User: What is the target, and where might a binder sit on it?

Model: It is a RAMA domain-containing protein from Bacteroidota, possibly just one domain of it. The site spans helices, strands and loops, and mixes nonpolar side chains with polar and charged ones.

User: Here is the target sequence: MEAKTNDLTEITLKMLLDEGIIENGTVLYSDTNPTKTAKINSDGFIDLKIDGSQKLYPFPSGAARALVNLSVNGWKFWKIKINDELKEISELRQIYKERKK

And here is the starting design, a 78-residue minibinder: DSESEEEEEKMERIEQALVELIRKLENGDFTEEDEEEFRRIAEIARKYFEKEDEEAREMIRFIKYFERKIEEAARRRR

Structure prediction before any mutation:
Amino acid sequence: MEAKTNDLTEITLKMLLDEGIIENGTVLYSDTNPTKTAKINSDGFIDLKIDGSQKLYPFPSGAARALVNLSVNGWKFWKIKINDELKEISELRQIYKERKK
Amino acid sequence: DSESEEEEEKMERIEQALVELIRKLENGDFTEEDEEEFRRIAEIARKYFEKEDEEAREMIRFIKYFERKIEEAARRRR
């Protein structure tokens, strides 16, 4: 009975930064076009350039919507490169959960 | 339609306003007026993001995170 600790949706990018799972400047790759990238800043915001305009988004789905103009799950949409593989940033939530056992 | 486009514009403004405010909090430049502005935006966001989708949940989680940061900042001053 670990419902609260099993709720991965409570884990934010800022929590991942504070735990050292990601760093300031970590590159995120978009699901639809891996050449379209963003960066995580030290506050856990997503720094994204669209049409020459650089903006900060406070959470992954907001940045994803800005890029594709559709409401999408940003934790699945954004990828991070680990050992030369692109993985959903949602997988980082599992790493966080394992560290906090 | 035009209501959907207006909704997207309001969502963007809310997000950008919150980014500006939390950066002020983190820089130590967060005033009582800024907290009142945050409270107004949070109330608007709560009503606007009543949908049960991931984006709405992310916004509500961010608002709750912001509230915790405000409390932490207040405790440090005392």

What does the substitution F62Y do, in the binder's helix 3?

Model: Predicted affinity is about the same. Every structure and outcome here is computed, not measured. Neither the start nor this mutant docks convincingly, so the added hydroxyl is hard to judge. The start remains the running best.

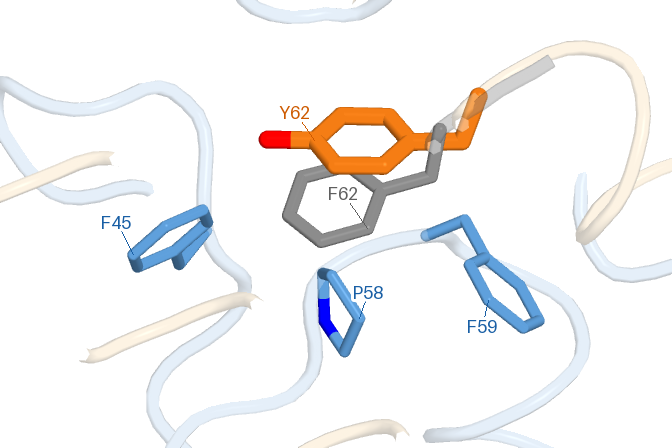
F62Y near target F45, P58 and F59, with the old side chain gray, the new one orange and target residues blue. Dashes in these pictures mark polar contacts in a single prediction; a bond that most other predictions lack is treated as absent in the text.

User: What about R23S in helix 1 together with M59V in helix 3?

Model: Computed binding is essentially unchanged. There is still no reliable placement, so no contacts can be compared, and neither substitution is kept.

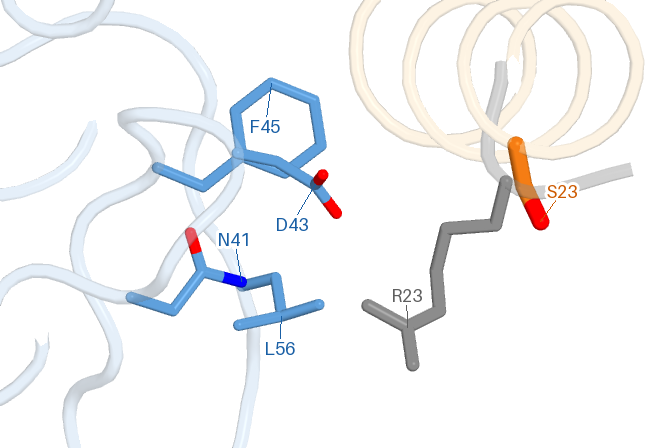
R23S with target N41, D43, F45 and L56.

User: And E26K, in helix 1?

Model: This mutant is predicted to bind far more tightly. The binder now settles into a defined position, with its K26 forming a salt bridge to D43 in a target loop. The old glutamate would probably repel that aspartate, whereas lysine complements it. This becomes the running best.

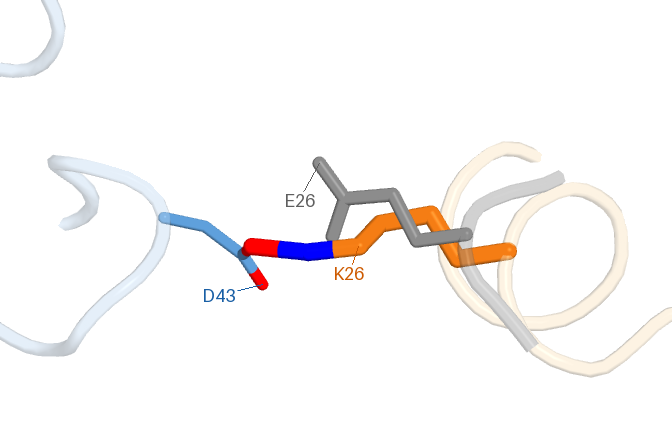
E26K with target D43.

User: What happens with V19M, on the same helix?

Model: Predicted affinity is higher. Valine already rests against the target's F45, L56 and P58, and methionine also reaches Y57. Its longer, flexible chain probably fills this nonpolar patch better. Binder E15 gains contact with target F59, while binder E55 and E58 lose packing on target R65 and S61, respectively. V19M joins E26K in the running best.

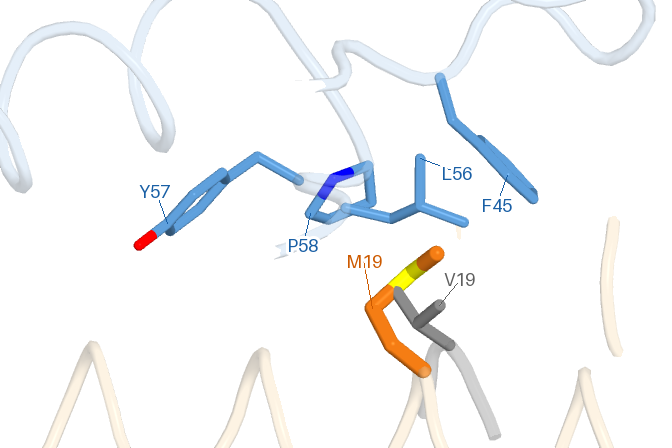
V19M with target F45, L56, Y57 and P58.

User: How does E8R in helix 1 fare with E55D in helix 3?

Model: The pair underperforms badly in silico. Binder E8 forms a salt bridge with target R65, while arginine only grazes R65 and N69. Binder D55 keeps the glutamate's bridge to R65 but loses its packing on target S61 and hydrogen bond to S71. Binder E12 also lets go of target Y57. Like charges and shorter reach could both matter, but their effects cannot be separated. Neither substitution is kept.

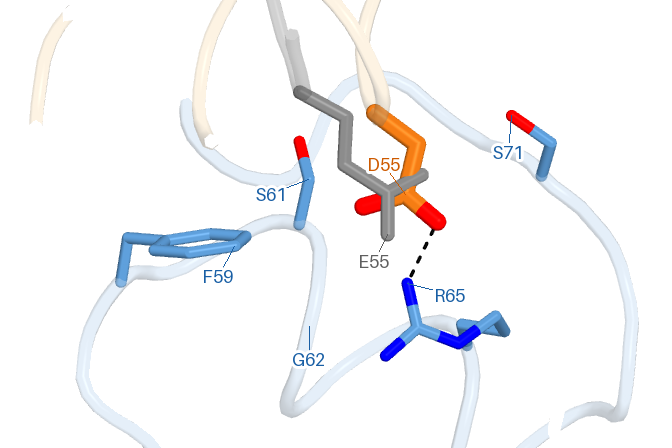
E55D with target F59, S61, G62, R65 and S71.

User: What does E54P do in helix 3?

Model: Computed binding goes down sharply. Binder E54 lies against target N73 and W75, hydrogen-bonds to W75 and pairs with R93. Proline makes no lasting contact. It lacks the charge and may also distort the helix, so the glutamate stays.

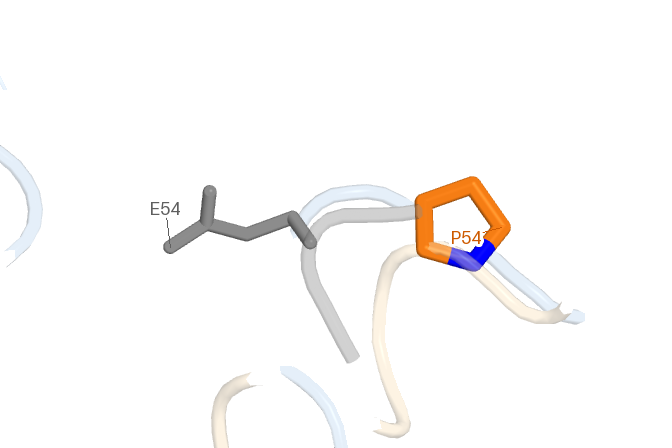
E54P, with the old binder overlaid on the new pose and no target residue near enough to draw.

User: Suppose two glutamates are shortened, with E8D and E58D?

Model: The mutant is predicted to bind much more weakly, and it no longer docks reliably. In the running best, binder E8 pairs with target R65, while binder E58 touches target F59 and hydrogen-bonds to W75 and to both the side chain and backbone of S61. Aspartate keeps the charge, so reach or geometry probably matters at one or both positions. Both glutamates stay.

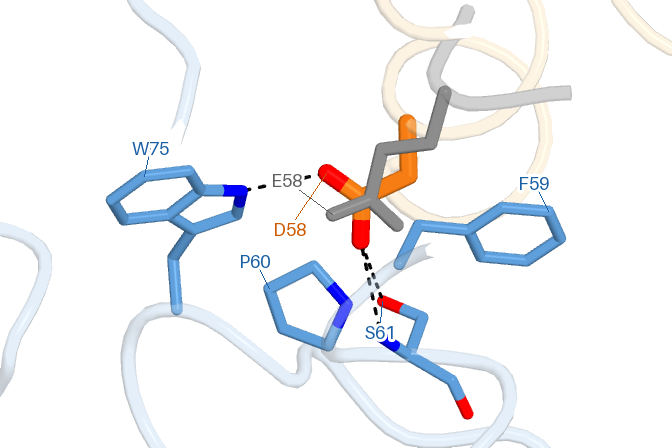
E58D with target F59, P60, S61 and W75.

User: How about K26R?

Model: Predicted affinity is far lower. Binder K26 bridges to target D43, but with arginine no dependable complex emerges. Positive charge alone seems insufficient. The bulkier, flat end of arginine may fit poorly, though the contacts do not establish that. Lysine stays.

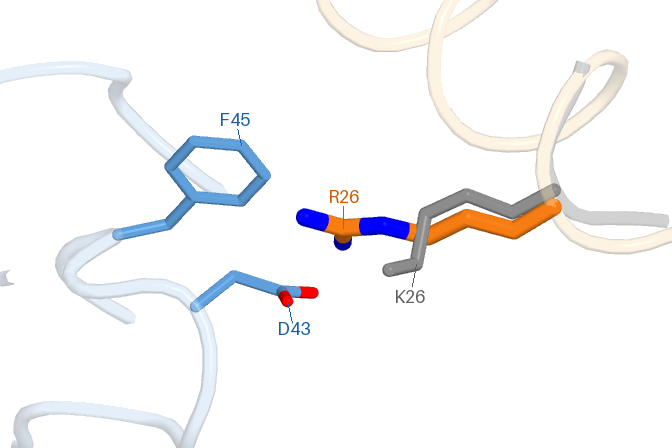
K26R, overlaid on the earlier design's pose, with target D43 and F45.

User: And E58W combined with M59V?

Model: Computed binding goes down steeply, and the binder's placement becomes uncertain. Tryptophan is unlikely to reproduce the hydrogen bonds from binder E58 to target S61 and W75, and valine shortens a side chain that leans on target F59. Either could be responsible, and the pair is dropped.

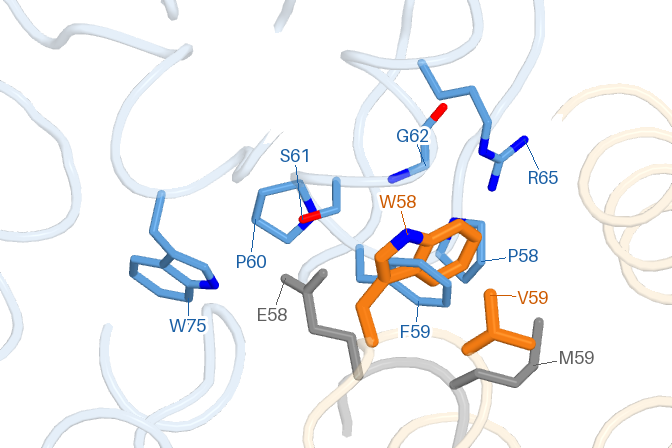
E58W and M59V, overlaid on the earlier design's pose, with target P58, F59, S61 and W75.

User: What does M59V do alone?

Model: It underperforms by a wide margin in silico, again without a trustworthy pose. Binder M59 packs against target F59, which short, branched valine may not reach, and valine also suits helices less well. Its earlier neutral showing alongside R23S probably reflects a design with no defined interface to lose. This loss also means the previous one cannot be pinned on E58W. Methionine stays.

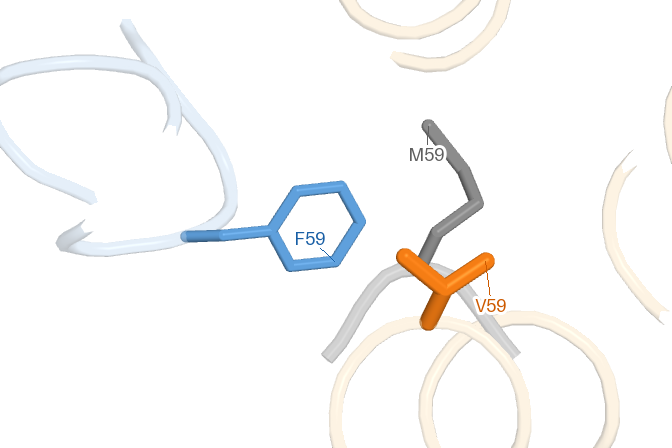
M59V with target F59.

User: What about Y65K, further along helix 3?

Model: The mutant is predicted to bind more weakly. Binder Y65 only brushes target D43 and F45, and lysine only brushes T12. Such faint contacts do not explain the drop. The running best is unchanged.

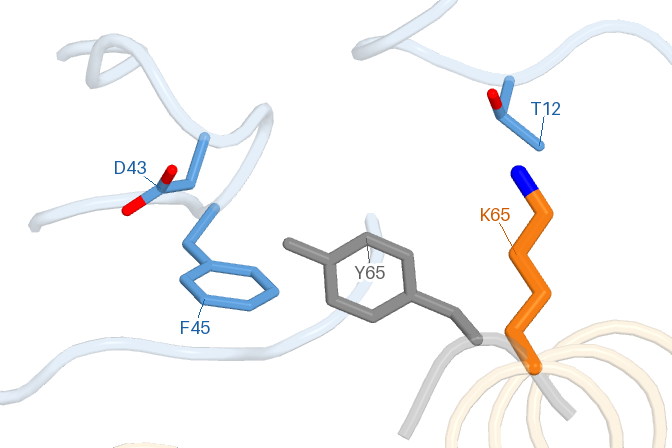
Y65K with target T12, D43 and F45.

User: And E55H?

Model: Predicted affinity is much lower, with no convincing docked structure. Binder E55 touches target S61, pairs with R65 and hydrogen-bonds to S71. Histidine gives up the negative charge and apparently offers too little in exchange, so it is not kept.

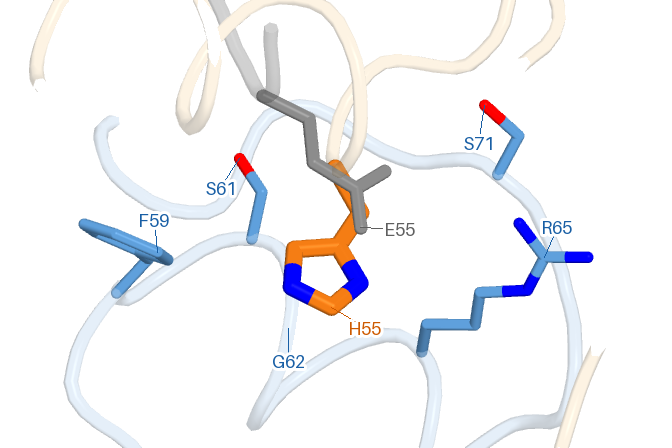
E55H with target F59, S61, G62, R65 and S71.

User: How does E55Y do together with Y65D?

Model: This mutant outperforms the running best in silico. Binder Y55 gives up the salt bridge and hydrogen bond but lies across target F59, S61, G62 and R65, perhaps compensating with a broader surface than histidine offers. Binder D65 has no persistent contact. In helix 1, binder E12 gains a salt bridge to target R65, E8 gains contact with target N69, and E15 shifts from target F59 to G62. Neither substitution can be credited alone, and both enter the running best.

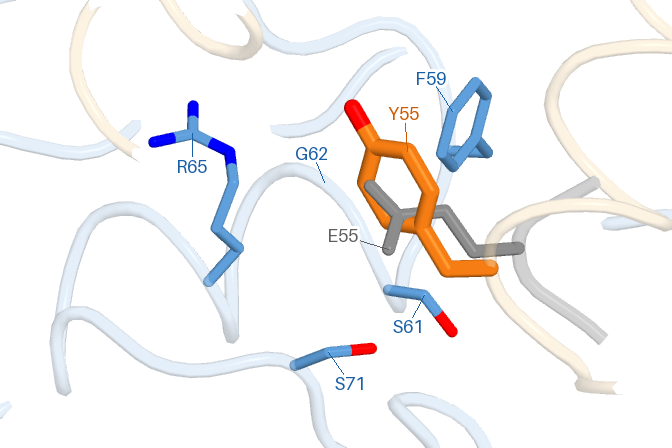
E55Y with target F59, S61, G62, R65 and S71.

User: What does R61A do in helix 3?

Model: Computed binding goes down a long way. Binder R61 forms a salt bridge with target E10 and a hydrogen bond to the backbone of T9, while alanine merely touches E10. Elsewhere, some packing is gained and some lost, and binder E12 loses its hydrogen bond to target Y57. Arginine's polar contacts seem to outweigh its closeness to the target's positive R93, and it stays.

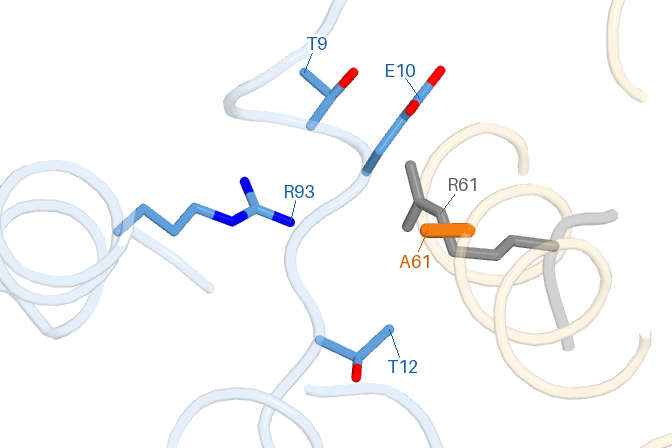
R61A with target T9, E10, T12 and R93.

User: And M11R, in helix 1?

Model: It is predicted to bind far more weakly. Both methionine and arginine pack against target R65, so the contacts alone do not account for this. Placing a positive charge beside R65 is a plausible cause. Methionine is retained.

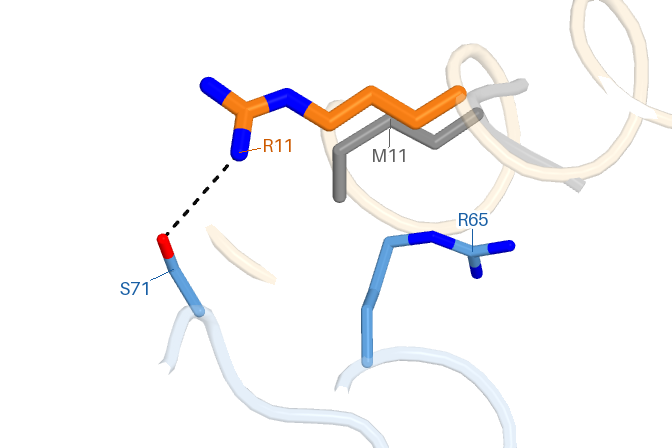
M11R with target R65 and S71.

User: What if M11R comes with K26Y?

Model: Predicted affinity is far below that of the running best. The binder shifts, with its R11 near the like charge of target R65. Binder Y26 rests on target K14 in place of the lysine's bridge to D43, which binder R23 now takes up. Binder E8 loses its bridge to target R65, and binder E12 its hydrogen bond to target Y57. Since M11R is already costly alone, the share of K26Y is unclear. Neither is kept.

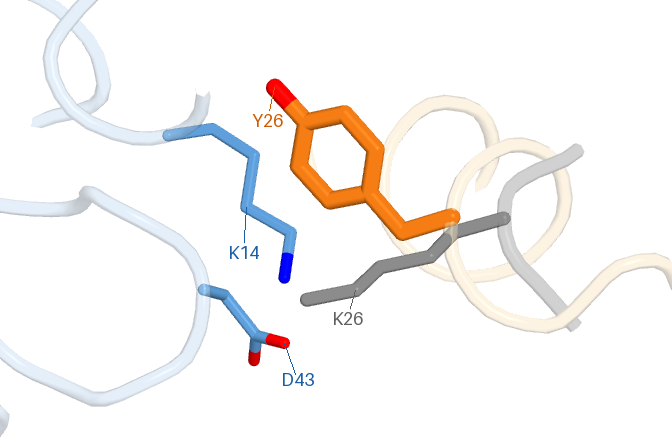
K26Y, with the old binder overlaid on the new pose, and target K14 and D43.

User: How does E54P fare now that the binder carries Y55 and D65?

Model: It again underperforms heavily in silico. Proline touches target V72 and N73 but lacks the glutamate's packing on W75 and bridge to R93. Over in helix 1, binder E12 loses its hold on target Y57 and R65, suggesting that the disturbance spreads across the interface. E54 stays.

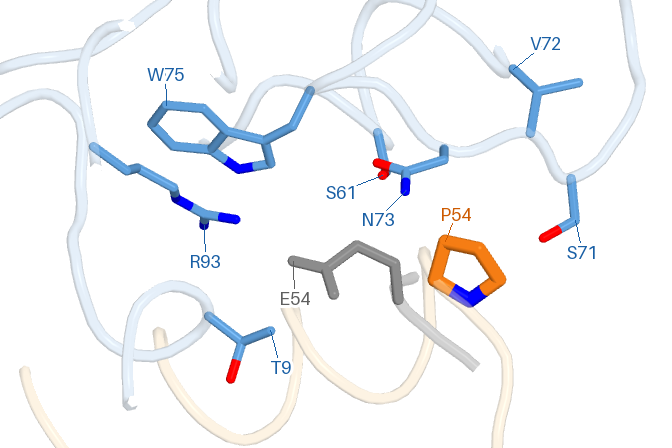
E54P with target V72, N73, W75 and R93.

User: And E58N?

Model: Computed binding goes down drastically, and no reliable pose remains. Asparagine can form hydrogen bonds, but it is shorter than glutamate and uncharged, so it probably cannot maintain binder E58's links to target S61 and W75. This fits the losses with the mutants containing aspartate or tryptophan here. The running best is unchanged.

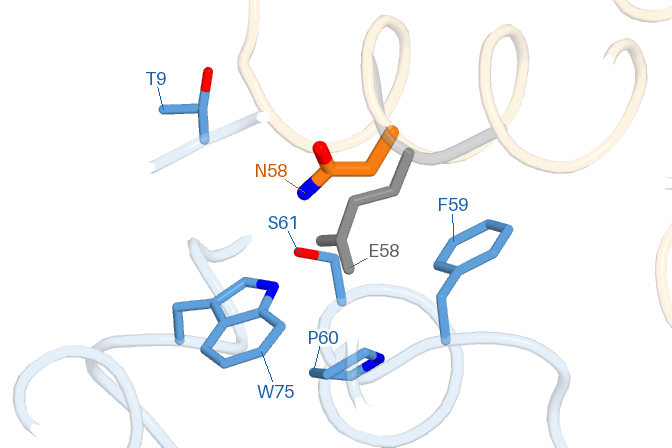
E58N, overlaid on the earlier design's pose, with target F59, P60, S61 and W75.

User: Which design is best overall?

Model: The one carrying V19M, E26K, E55Y and Y65D. It is predicted to bind far more tightly than the start, through a confidently modelled interface on helices 1 and 3.

Its sequence is: DSESEEEEEKMERIEQALMELIRKLKNGDFTEEDEEEFRRIAEIARKYFEKEDEYAREMIRFIKDFERKIEEAARRRR

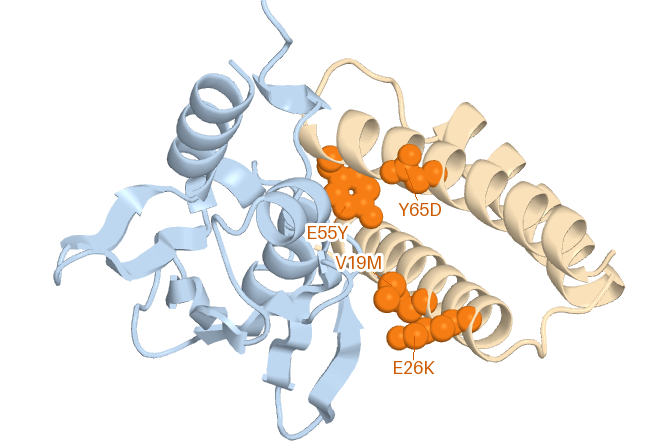
The whole final complex, with the target pale blue, the binder pale orange and side chains that differ from the start as orange spheres.

User: So what does this target want from a binder?

Model: The predictions favor a nonpolar center surrounded by well-matched charges. In the center, binder M19, I22, M59 and F62 together cover target F45, L56, P58 and F59, with methionine preferred to valine at 19 and 59. Tyrosine suits binder position 55, over target F59, S61, G62 and R65, although the evidence comes only in combination with Y65D.

Around that center, they favor binder K26 opposite target D43, binder R61 opposite target E10, and binder E54 by target W75 and R93. Binder position 58 calls for glutamate to hydrogen-bond with target S61 and W75. Target R65 is met by binder E8, E12 and E15 and a neutral M11, though those glutamates' individual contributions are untested.

The predictions argue against arginine at binder position 11, proline at 54, histidine at 55, alanine at 61 and lysine at 65. Even similar side chains warrant caution, as arginine for K26 and asparagine for E58 each cost the design its predicted pose.